The target is the Blue (type 1) copper domain-containing protein from Alphaproteobacteria.

Target sequence: MLLVAAAELAGAAATHRIVQKGRAFGVGEIAINRGDTLLFTNEDEFLHQIYVASGGMTFDSNEQPPGQTIDVHFPSSGAFTVRCHIHPKMLLTVHVQ

Starting antibody Fv, VH then VL, with residues numbered sequentially along each chain: VH: EVQLQQSGAELVRPGALVKLSCKASGFISTNDSVHWVKQRPEQGLELIGWILLGNGKTIYDPKFQDKASITADTSSNTAYLQLSSLTSEDTAVYYCARRGNRKITYWGQGTTLTVSS VL: DIKMTQSPSSMSASLGESVTITCKASRDIEKSLSWYQQKPWKSPKTLIYYTDKLTDGVPSRFSGSGSGQDYSLTISSLESDDTATYYCLQRLFLPLTFGSGTKLELK

The predicted pose of the binder on its target:
Amino acid sequence: MLLVAAAELAGAAATHRIVQKGRAFGVGEIAINRGDTLLFTNEDEFLHQIYVASGGMTFDSNEQPPGQTIDVHFPSSGAFTVRCHIHPKMLLTVHVQ
Amino acid sequence: EVQLQQSGAELVRPGALVKLSCKASGFISTNDSVHWVKQRPEQGLELIGWILLGNGKTIYDPKFQDKASITADTSSNTAYLQLSSLTSEDTAVYYCARRGNRKITYWGQGTTLTVSS
Amino acid sequence: DIKMTQSPSSMSASLGESVTITCKASRDIEKSLSWYQQKPWKSPKTLIYYTDKLTDGVPSRFSGSGSGQDYSLTISSLESDDTATYYCLQRLFLPLTFGSGTKLELK
């Protein structure tokens, strides 16, 4: 269908953009609703590899080259931690309501 | 377990074009990648490039940018390496290697390419 | 490109000895380094990833260490089966680059 009504987009799960730059996520934490998507974009000139190993969730992006975008979905309400295998100081706390 | 089966040996003339294949068996994640590695006789390993299977994005070593073309067919779990304008410098064994997690875990058996006039 | 300077290019050692192979990167590669073993006429095999993590099935006599620009692979209690060429690979900056290899022979 050509049309996705504005109400349908507003009623559909939301997408939240997270930028990886300077060996950091753009924010240290974020609150999202169940069913929402986090969209991670690698804006550094080197590889990242983001993962989640908390809250009963296991996810690994594998190698994420410059410009690569990764969609992450969270299975339940709760708190989750997104980290990078390459850059241990990178951390984003995700609160799913 | 994942196994990588590469296409058979090739004997080709200078200036020709060849397409090598690497078929993966077993489970394939959309986050997986396939790497291609060149090894000339009595020489070390050189990375040619790789492809992300989920979106088809390719990354090349600059010295292979005009020599190699990497593609994949996700319906058949097969990656391809196409080499053009072949010269004797292209005579080598070519390996595919599958990258899933943060490690390269699986290597194909290698394909010998001989460029001879 | 990141230059990986691997040394020595070759070495001989006796059964039961320990040997150390080094790789120096031209930049800080933040421990993003793997080690591979290639026996004659065989495909390479991954030994170690992320500096010091052993791949499943690799004997504990293989160990890796390093940080920044300087990395090493140590093989303790050498066995005849360790005759091979060993390569490092940096996996942080594109293009990914191998060291030139170290050929290990047992006396």
């Amino acid at each position: 269908m050509l049309l996705v009504a504005a109400a349908e987009l507003a009623g559909a799960a939301a997408t939240h953009r997270i930028v990886q730059k300077g060996r950091a996520f753009g924010v240290g934490e974020i609150a999202i609703n169940r069913g929402d998507t986090l969209l991670f974009t690698n804006e550094d000139e080197f590889l990242h590899q983001i993962y989640v190993a908390s809250g009963g969730m296991t996810f690994d992006s594998n190698e994420q080259p410059p410009g690569q975008t990764i969609d992450v979905h969270f299975p339940s309400s709760g708190a989750f931690t997104v980290r990078c295998h390459i850059h241990p100081k990178m951390l984003l706390t995700v609160h799913v309501q | 377990e994942v196994q990588l089966q590469q296409s058979g040996a090739e004997l080709v003339r200078p200036g020709a074009l060849v397409k090598l294949s690497c078929k993966a068996s077993g489970f394939i994640s959309t986050n997986d990648s396939v790497h291609w590695v060149k090894q000339r006789p009595e020489q070390g390993l050189e990375l040619i490039g790789w492809i992300l299977l989920g979106n088809g994005k390719t990354i090349y070593d600059p010295k292979f940018q005009d020599k190699a073309s990497i593609t994949a067919d996700t319906s058949s779990n097969t990656a391809y390496l196409q080499l053009s304008s072949l010269t004797s410098e292209d005579t080598a064994v070519y390996y595919c290697a599958r990258r899933g997690n943060r490690k390269i875990t699986y290597w194909g058996q290698g394909t010998t390419l001989t460029v001879s006039s | 490109d990141i230059k990986m300077t691997q040394s020595p290019s070759s070495m001989s050692a006796s059964l039961g000895e320990s040997v150390t192979i080094t790789c120096k990167a031209s930049r800080d590669i933040e421990k993003s380094l793997s080690w591979y073993q290639q026996k004659p006429w065989k495909s390479p095999k991954t030994l170690i990833y992320y500096t010091d993590k052993l791949t499943d099935g690799v004997p504990s006599r293989f160990s890796g260490s390093g940080s920044g620009q300087d990395y090493s692979l140590t093989i303790s209690s050498l066995e005849s089966d360790d005759t091979a060429t060993y390569y490092c690979l940096q996996r942080l900056f594109l293009p990914l680059t191998f060291g030139s290899g170290t050929k290990l022979e047992l006396k």

All structures and effects described here were computed, the effects from interface scores; none was measured by experiment.

The first variant carries one edit in CDR-L1, VL E30D. In the starting design, E30 forms a salt bridge with the target's R23 and a hydrogen bond to its H87. Predicted binding is much weaker with aspartate, and the working design stays as it was. The model no longer places the new side chain reliably, so its contacts can't be read. Aspartate keeps the negative charge but is shorter, so reach is the likely problem: the charge alone doesn't seem to be enough here.

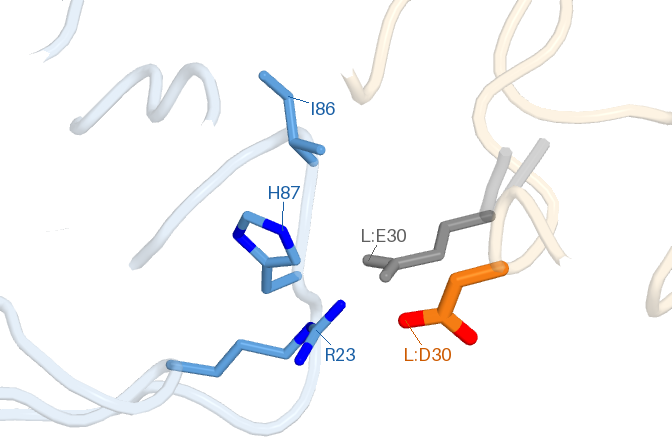
VL E30D beside the target's R23, I86 and H87, with the old side chain in gray, the new one in orange and the target's residues in blue. These views use one predicted model apiece and draw its polar contacts as dashes; the text goes by what most predictions agree on, which may be fewer bonds.

The next variant pairs two VH edits, D32S in CDR-H1 and W50K in CDR-H2. D32 only grazes the target's N62, while W50 lies against L47, E63 and P65. This pair is expected to be a far weaker binder, so neither edit is kept. No dependable placement emerges for either new residue. Lysine gives up the broad aromatic surface that tryptophan offers L47 and P65, which may be the larger loss, but the two edits were never tried apart.

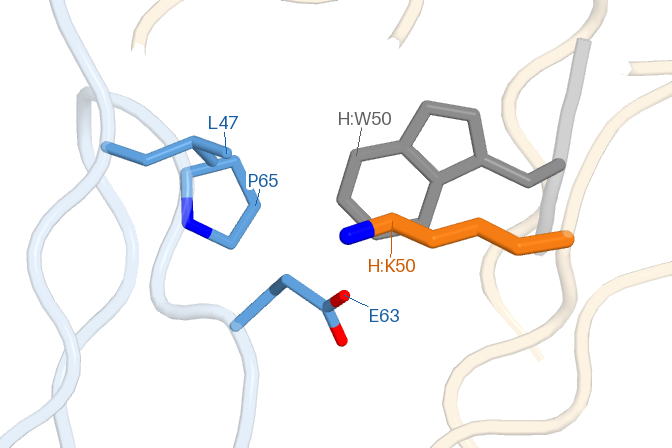
VH W50K beside the target's L47, E63 and P65.

Two CDR-L3 edits come together in the following variant, VL R91Y and VL F93L. R91 forms a salt bridge with the target's E63, and F93 rests on F46. By the score the variant is far inferior, and the working design is unchanged. The modelled interface is too uncertain to show what Y91 and L93 touch. Tyrosine has no positive charge to offer E63, and leucine has no aromatic ring for F46; either loss could matter, and the result doesn't divide the blame.

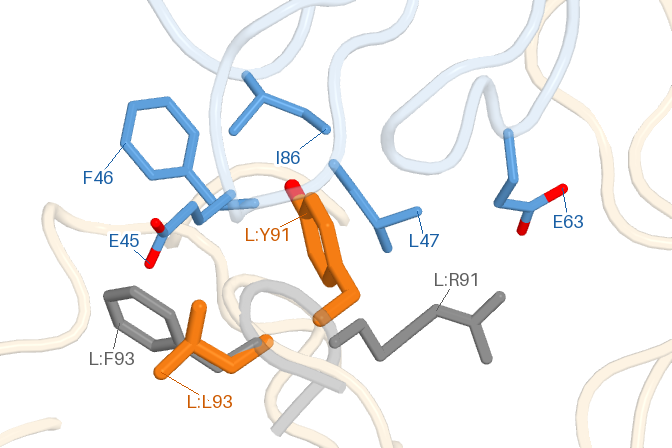
VL R91Y and VL F93L beside the target's E45, F46, L47, E63 and I86.

Another variant joins VH R102I, in CDR-H3, to VL E30D. R102 hydrogen-bonds to the target's H85 and lies against it; E30 has the R23 and H87 contacts already described. Predicted affinity is much lower, and both edits are dropped. Neither new side chain is placed with any certainty. Since E30D alone had already been predicted to do great harm, this result says almost nothing about isoleucine at 102.

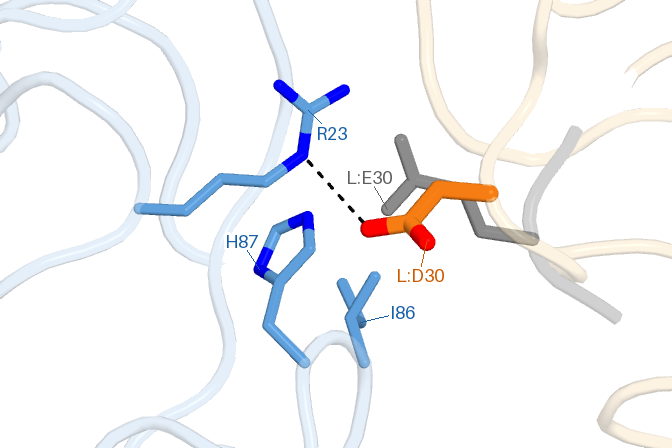
VL E30D, from the variant that also carries VH R102I, beside the target's R23, I86 and H87.

VL L92T changes the middle of CDR-L3. L92 sets its side chain against the target's F46, and its backbone pairs with the backbone of L47 through a hydrogen bond. The threonine variant is predicted to bind far worse, and leucine stays. The new contacts can't be resolved. Threonine is smaller and more polar than leucine, so it probably covers F46 less well.

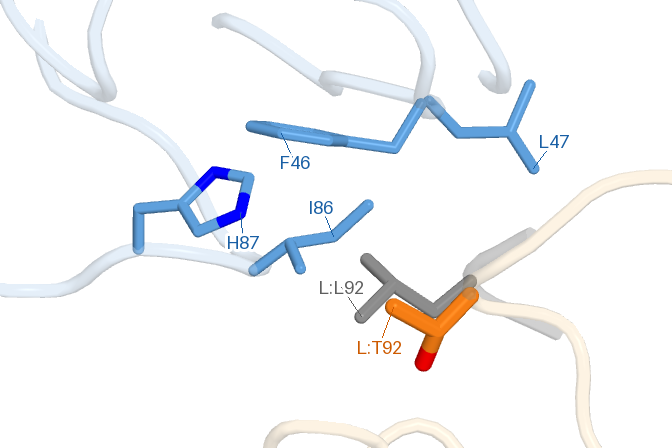
VL L92T, with the variant laid onto the earlier design's pose, beside the target's F46, L47, I86 and H87.

VL L96T lies further along the same loop, where L96 makes only slight contact with the target's L47 and E63. The variant is inferior by the score, plainly but not drastically, and isn't carried forward. T96 has no reliable modelled position. With so little contact to lose, the interface doesn't really explain the drop, though a smaller, more polar residue may suit this spot less.

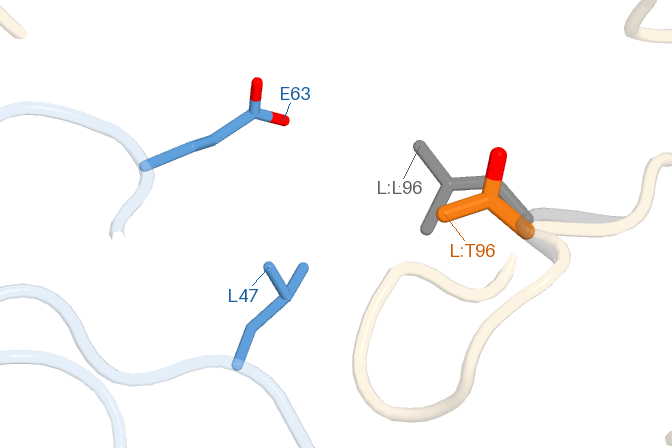
VL L96T beside the target's L47 and E63.

The next variant makes two VH edits, L52M in CDR-H2 and I104S in CDR-H3. L52 touches the target's Q68; I104 has no steady contact with the target. Predicted binding is stronger, and both edits enter the working design. M52 now reaches P65 as well as Q68, while S104, like the isoleucine before it, touches nothing steadily. Elsewhere, the backbone of VH R99 gains a hydrogen bond to N62 and VL L92 meets I86, while VH W50 loses L47. Methionine's longer, flexible side chain may account for the extra contact with P65, but the gain belongs to the pair, and serine's share is unknown.

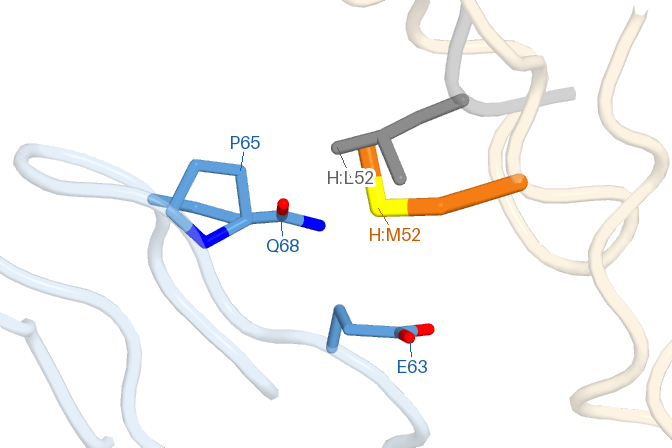
VH L52M beside the target's E63, P65 and Q68.

At VL 92 the edit is now L92Y. In the working design, L92 lies against the target's F46 and I86 and keeps its backbone hydrogen bond with L47. The tyrosine variant is expected to be a much stronger binder and becomes the working design. Y92 keeps all of those contacts and adds H87, both resting against it and hydrogen-bonding to it. VH R99 also settles against E63, while VL E30 gives up its hydrogen bond to H87. Tyrosine probably suits this place because it brings a large aromatic ring and a polar group together, where the target offers greasy residues beside a histidine.

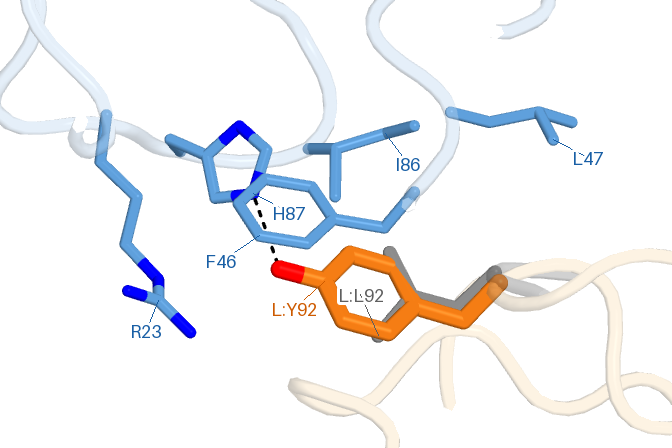
VL L92Y beside the target's R23, F46, L47, I86 and H87.

Two lysines come next, VL R91K and VL L94K. R91 holds its salt bridge with the target's E63, and L94 sits against L47 and P66. The variant is predicted to bind far worse, and the working design keeps arginine and leucine. Neither lysine can be placed with confidence. K91 would still be positively charged, whereas K94 puts a charge where a greasy side chain had met L47 and P66. That makes L94K a natural suspect, but only a suspect, as the edits came together.

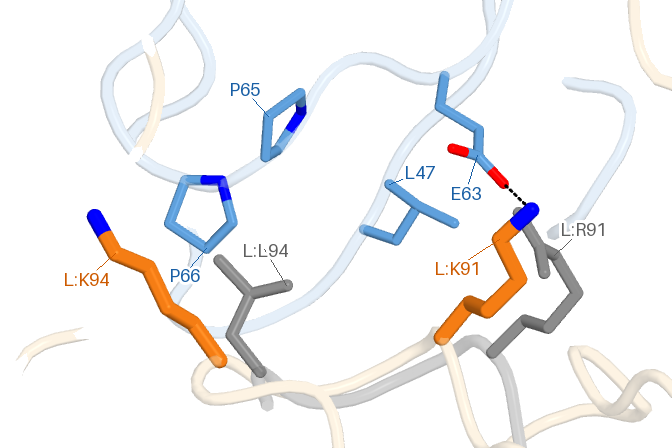
VL R91K and VL L94K beside the target's L47, E63, P65 and P66.

VL Y92H tests histidine in place of the tyrosine, which touches the target's F46, I86 and H87, hydrogen-bonds to H87 and pairs its backbone with L47. Predicted affinity falls by a large margin, and tyrosine stays. The model doesn't settle on a position for H92. Histidine is aromatic and polar too, but its ring is smaller and less greasy, so it probably fills the space against F46 and I86 less well.

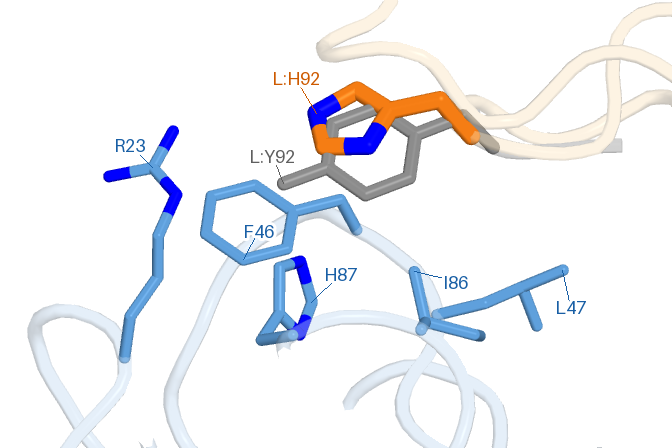
VL Y92H beside the target's R23, F46, L47, I86 and H87.

VL Y92F tries phenylalanine at the same position, against the same tyrosine contacts with F46, L47, I86 and H87. This variant, too, is far inferior by the score, and Y92 remains. Its interface is again too uncertain to read. Phenylalanine keeps the ring but lacks the hydroxyl group, so its side chain can't replace the hydrogen bond to H87. That is the likeliest cost, though the size of the drop suggests that more of the interface is disturbed.

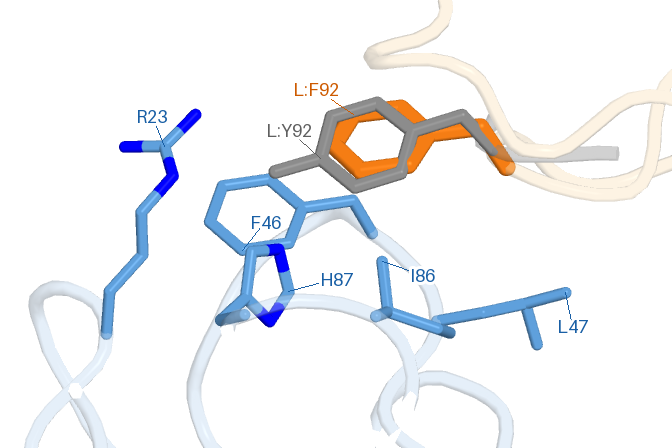
VL Y92F beside the target's R23, F46, L47, I86 and H87.

VH R102I now stands alone. In the working design, R102 lies against the target's Q49 and H85. Predicted binding is weaker, and the arginine is kept. I102 still rests on H85 but no longer touches Q49. The shorter, uncharged side chain may simply cover less of the target, a modest explanation for a plain loss.

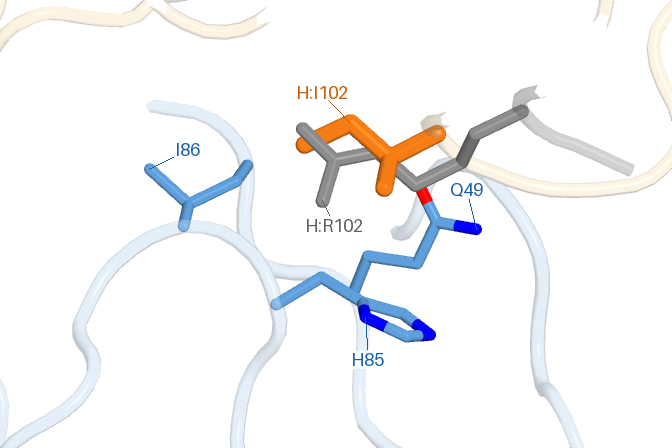
VH R102I beside the target's Q49, H85 and I86.

The following variant combines VH G100V with VH R102I, both in CDR-H3. G100 only brushes the target's N62, and R102 touches Q49 and H85. Predicted affinity is higher, and both edits join the working design. The backbone of V100 hydrogen-bonds to N62; I102 keeps H85, and its backbone hydrogen-bonds to D60. Nearby, VH N101 meets D60, and VH S33 and H35 each hydrogen-bond to E63, while VH M52 loses Q68. R102I alone had scored worse, so valine appears to be what makes isoleucine acceptable. Its added bulk may help settle the loop, but G100V was not tried with R102 in place.

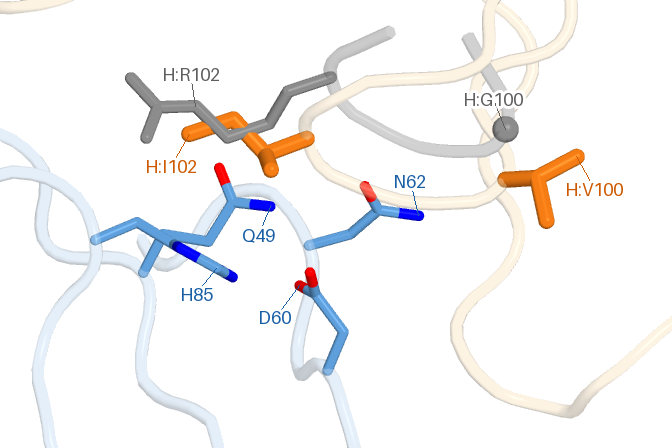
VH G100V and VH R102I beside the target's Q49, D60, N62 and H85.

Two VL edits follow, R27E in CDR-L1 and Y50W in CDR-L2. R27 has no steady contact with the target; Y50 lies against I86 and its side chain hydrogen-bonds to that residue's backbone. The variant is expected to be a far weaker binder, and the working design doesn't change. E27 still has no steady contact, and the new tryptophan only skims I86. On the heavy chain, S33 and H35 lose their hydrogen bonds to E63, and VH W50 no longer rests on that residue. Tryptophan is bulkier than tyrosine and has no hydroxyl, so it may fit poorly here, but the charge reversal at 27 can't be ruled out as a contributor.

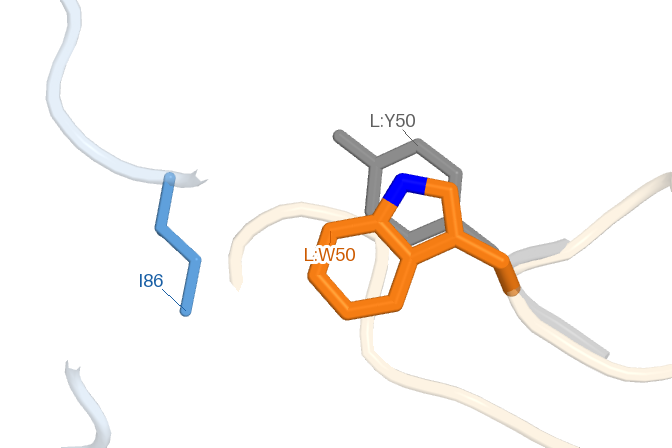
VL Y50W beside the target's I86, with the old binder laid onto the new pose.

VH I102N returns to CDR-H3, where I102 rests on the target's H85 and its backbone hydrogen-bonds to D60. Predicted binding is weaker, and isoleucine stays. N102 still touches H85, but the backbone bond to D60 disappears, as do the V100 backbone bond to N62 and the contact between N101 and D60. Asparagine is more polar than isoleucine, which may suit this part of the loop less well.

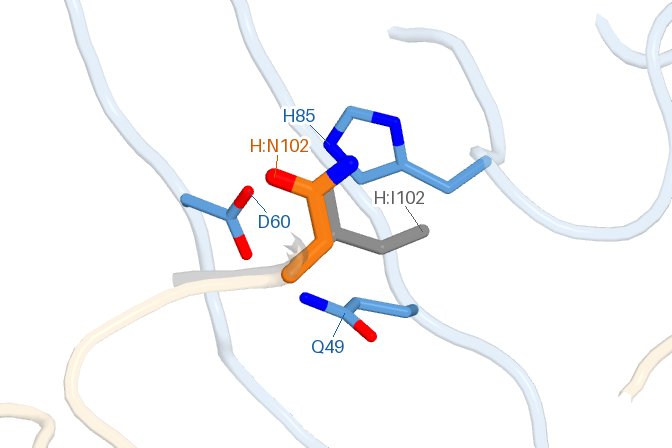
VH I102N beside the target's Q49, D60 and H85.

The best design overall is therefore the one that gained VH G100V and R102I, on top of VH L52M and I104S and VL L92Y. It is predicted to bind far better than the starting design.

Final design, VH then VL: VH: EVQLQQSGAELVRPGALVKLSCKASGFISTNDSVHWVKQRPEQGLELIGWIMLGNGKTIYDPKFQDKASITADTSSNTAYLQLSSLTSEDTAVYYCARRVNIKSTYWGQGTTLTVSS VL: DIKMTQSPSSMSASLGESVTITCKASRDIEKSLSWYQQKPWKSPKTLIYYTDKLTDGVPSRFSGSGSGQDYSLTISSLESDDTATYYCLQRYFLPLTFGSGTKLELK

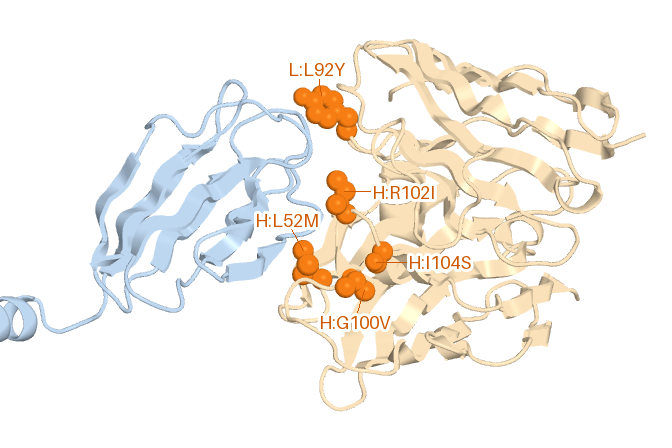
The whole final complex, with the target in pale blue, the binder in pale orange and the side chains that differ from the start shown as orange spheres.

For this target, the predictions favor a light chain that meets the greasy patch of F46, L47 and I86 with large, mostly greasy side chains. The clearest preference is at VL 92, where tyrosine outscores leucine, histidine and phenylalanine, and threonine had already scored far below leucine. That position seems to need a sizeable ring and a polar group together, next to H87. Nearby, the predictions favor keeping F93, L94 and Y50, though each was changed only alongside another residue, and L96, whose replacement by threonine cost less.

Charge matters at two places. The target's R23 wants an acid at VL 30, and glutamate rather than the shorter aspartate. The target's E63 is met by arginines at VL 91 and VH 99; replacements at VL 91 fared badly only in pairs, and VH 99 was never tested.

On the heavy chain, W50 offers E63 and P65 a broad surface and is best kept, though its one replacement was also paired. Methionine at 52 is favored together with serine at 104. In CDR-H3, residue 102 depends on its neighbor: arginine is preferred to isoleucine beside G100, while beside V100 isoleucine is preferred to asparagine. What to avoid, on these predictions, is shortening the acid at VL 30, trimming either the ring or the hydroxyl at VL 92, and judging VH 102 without regard to residue 100.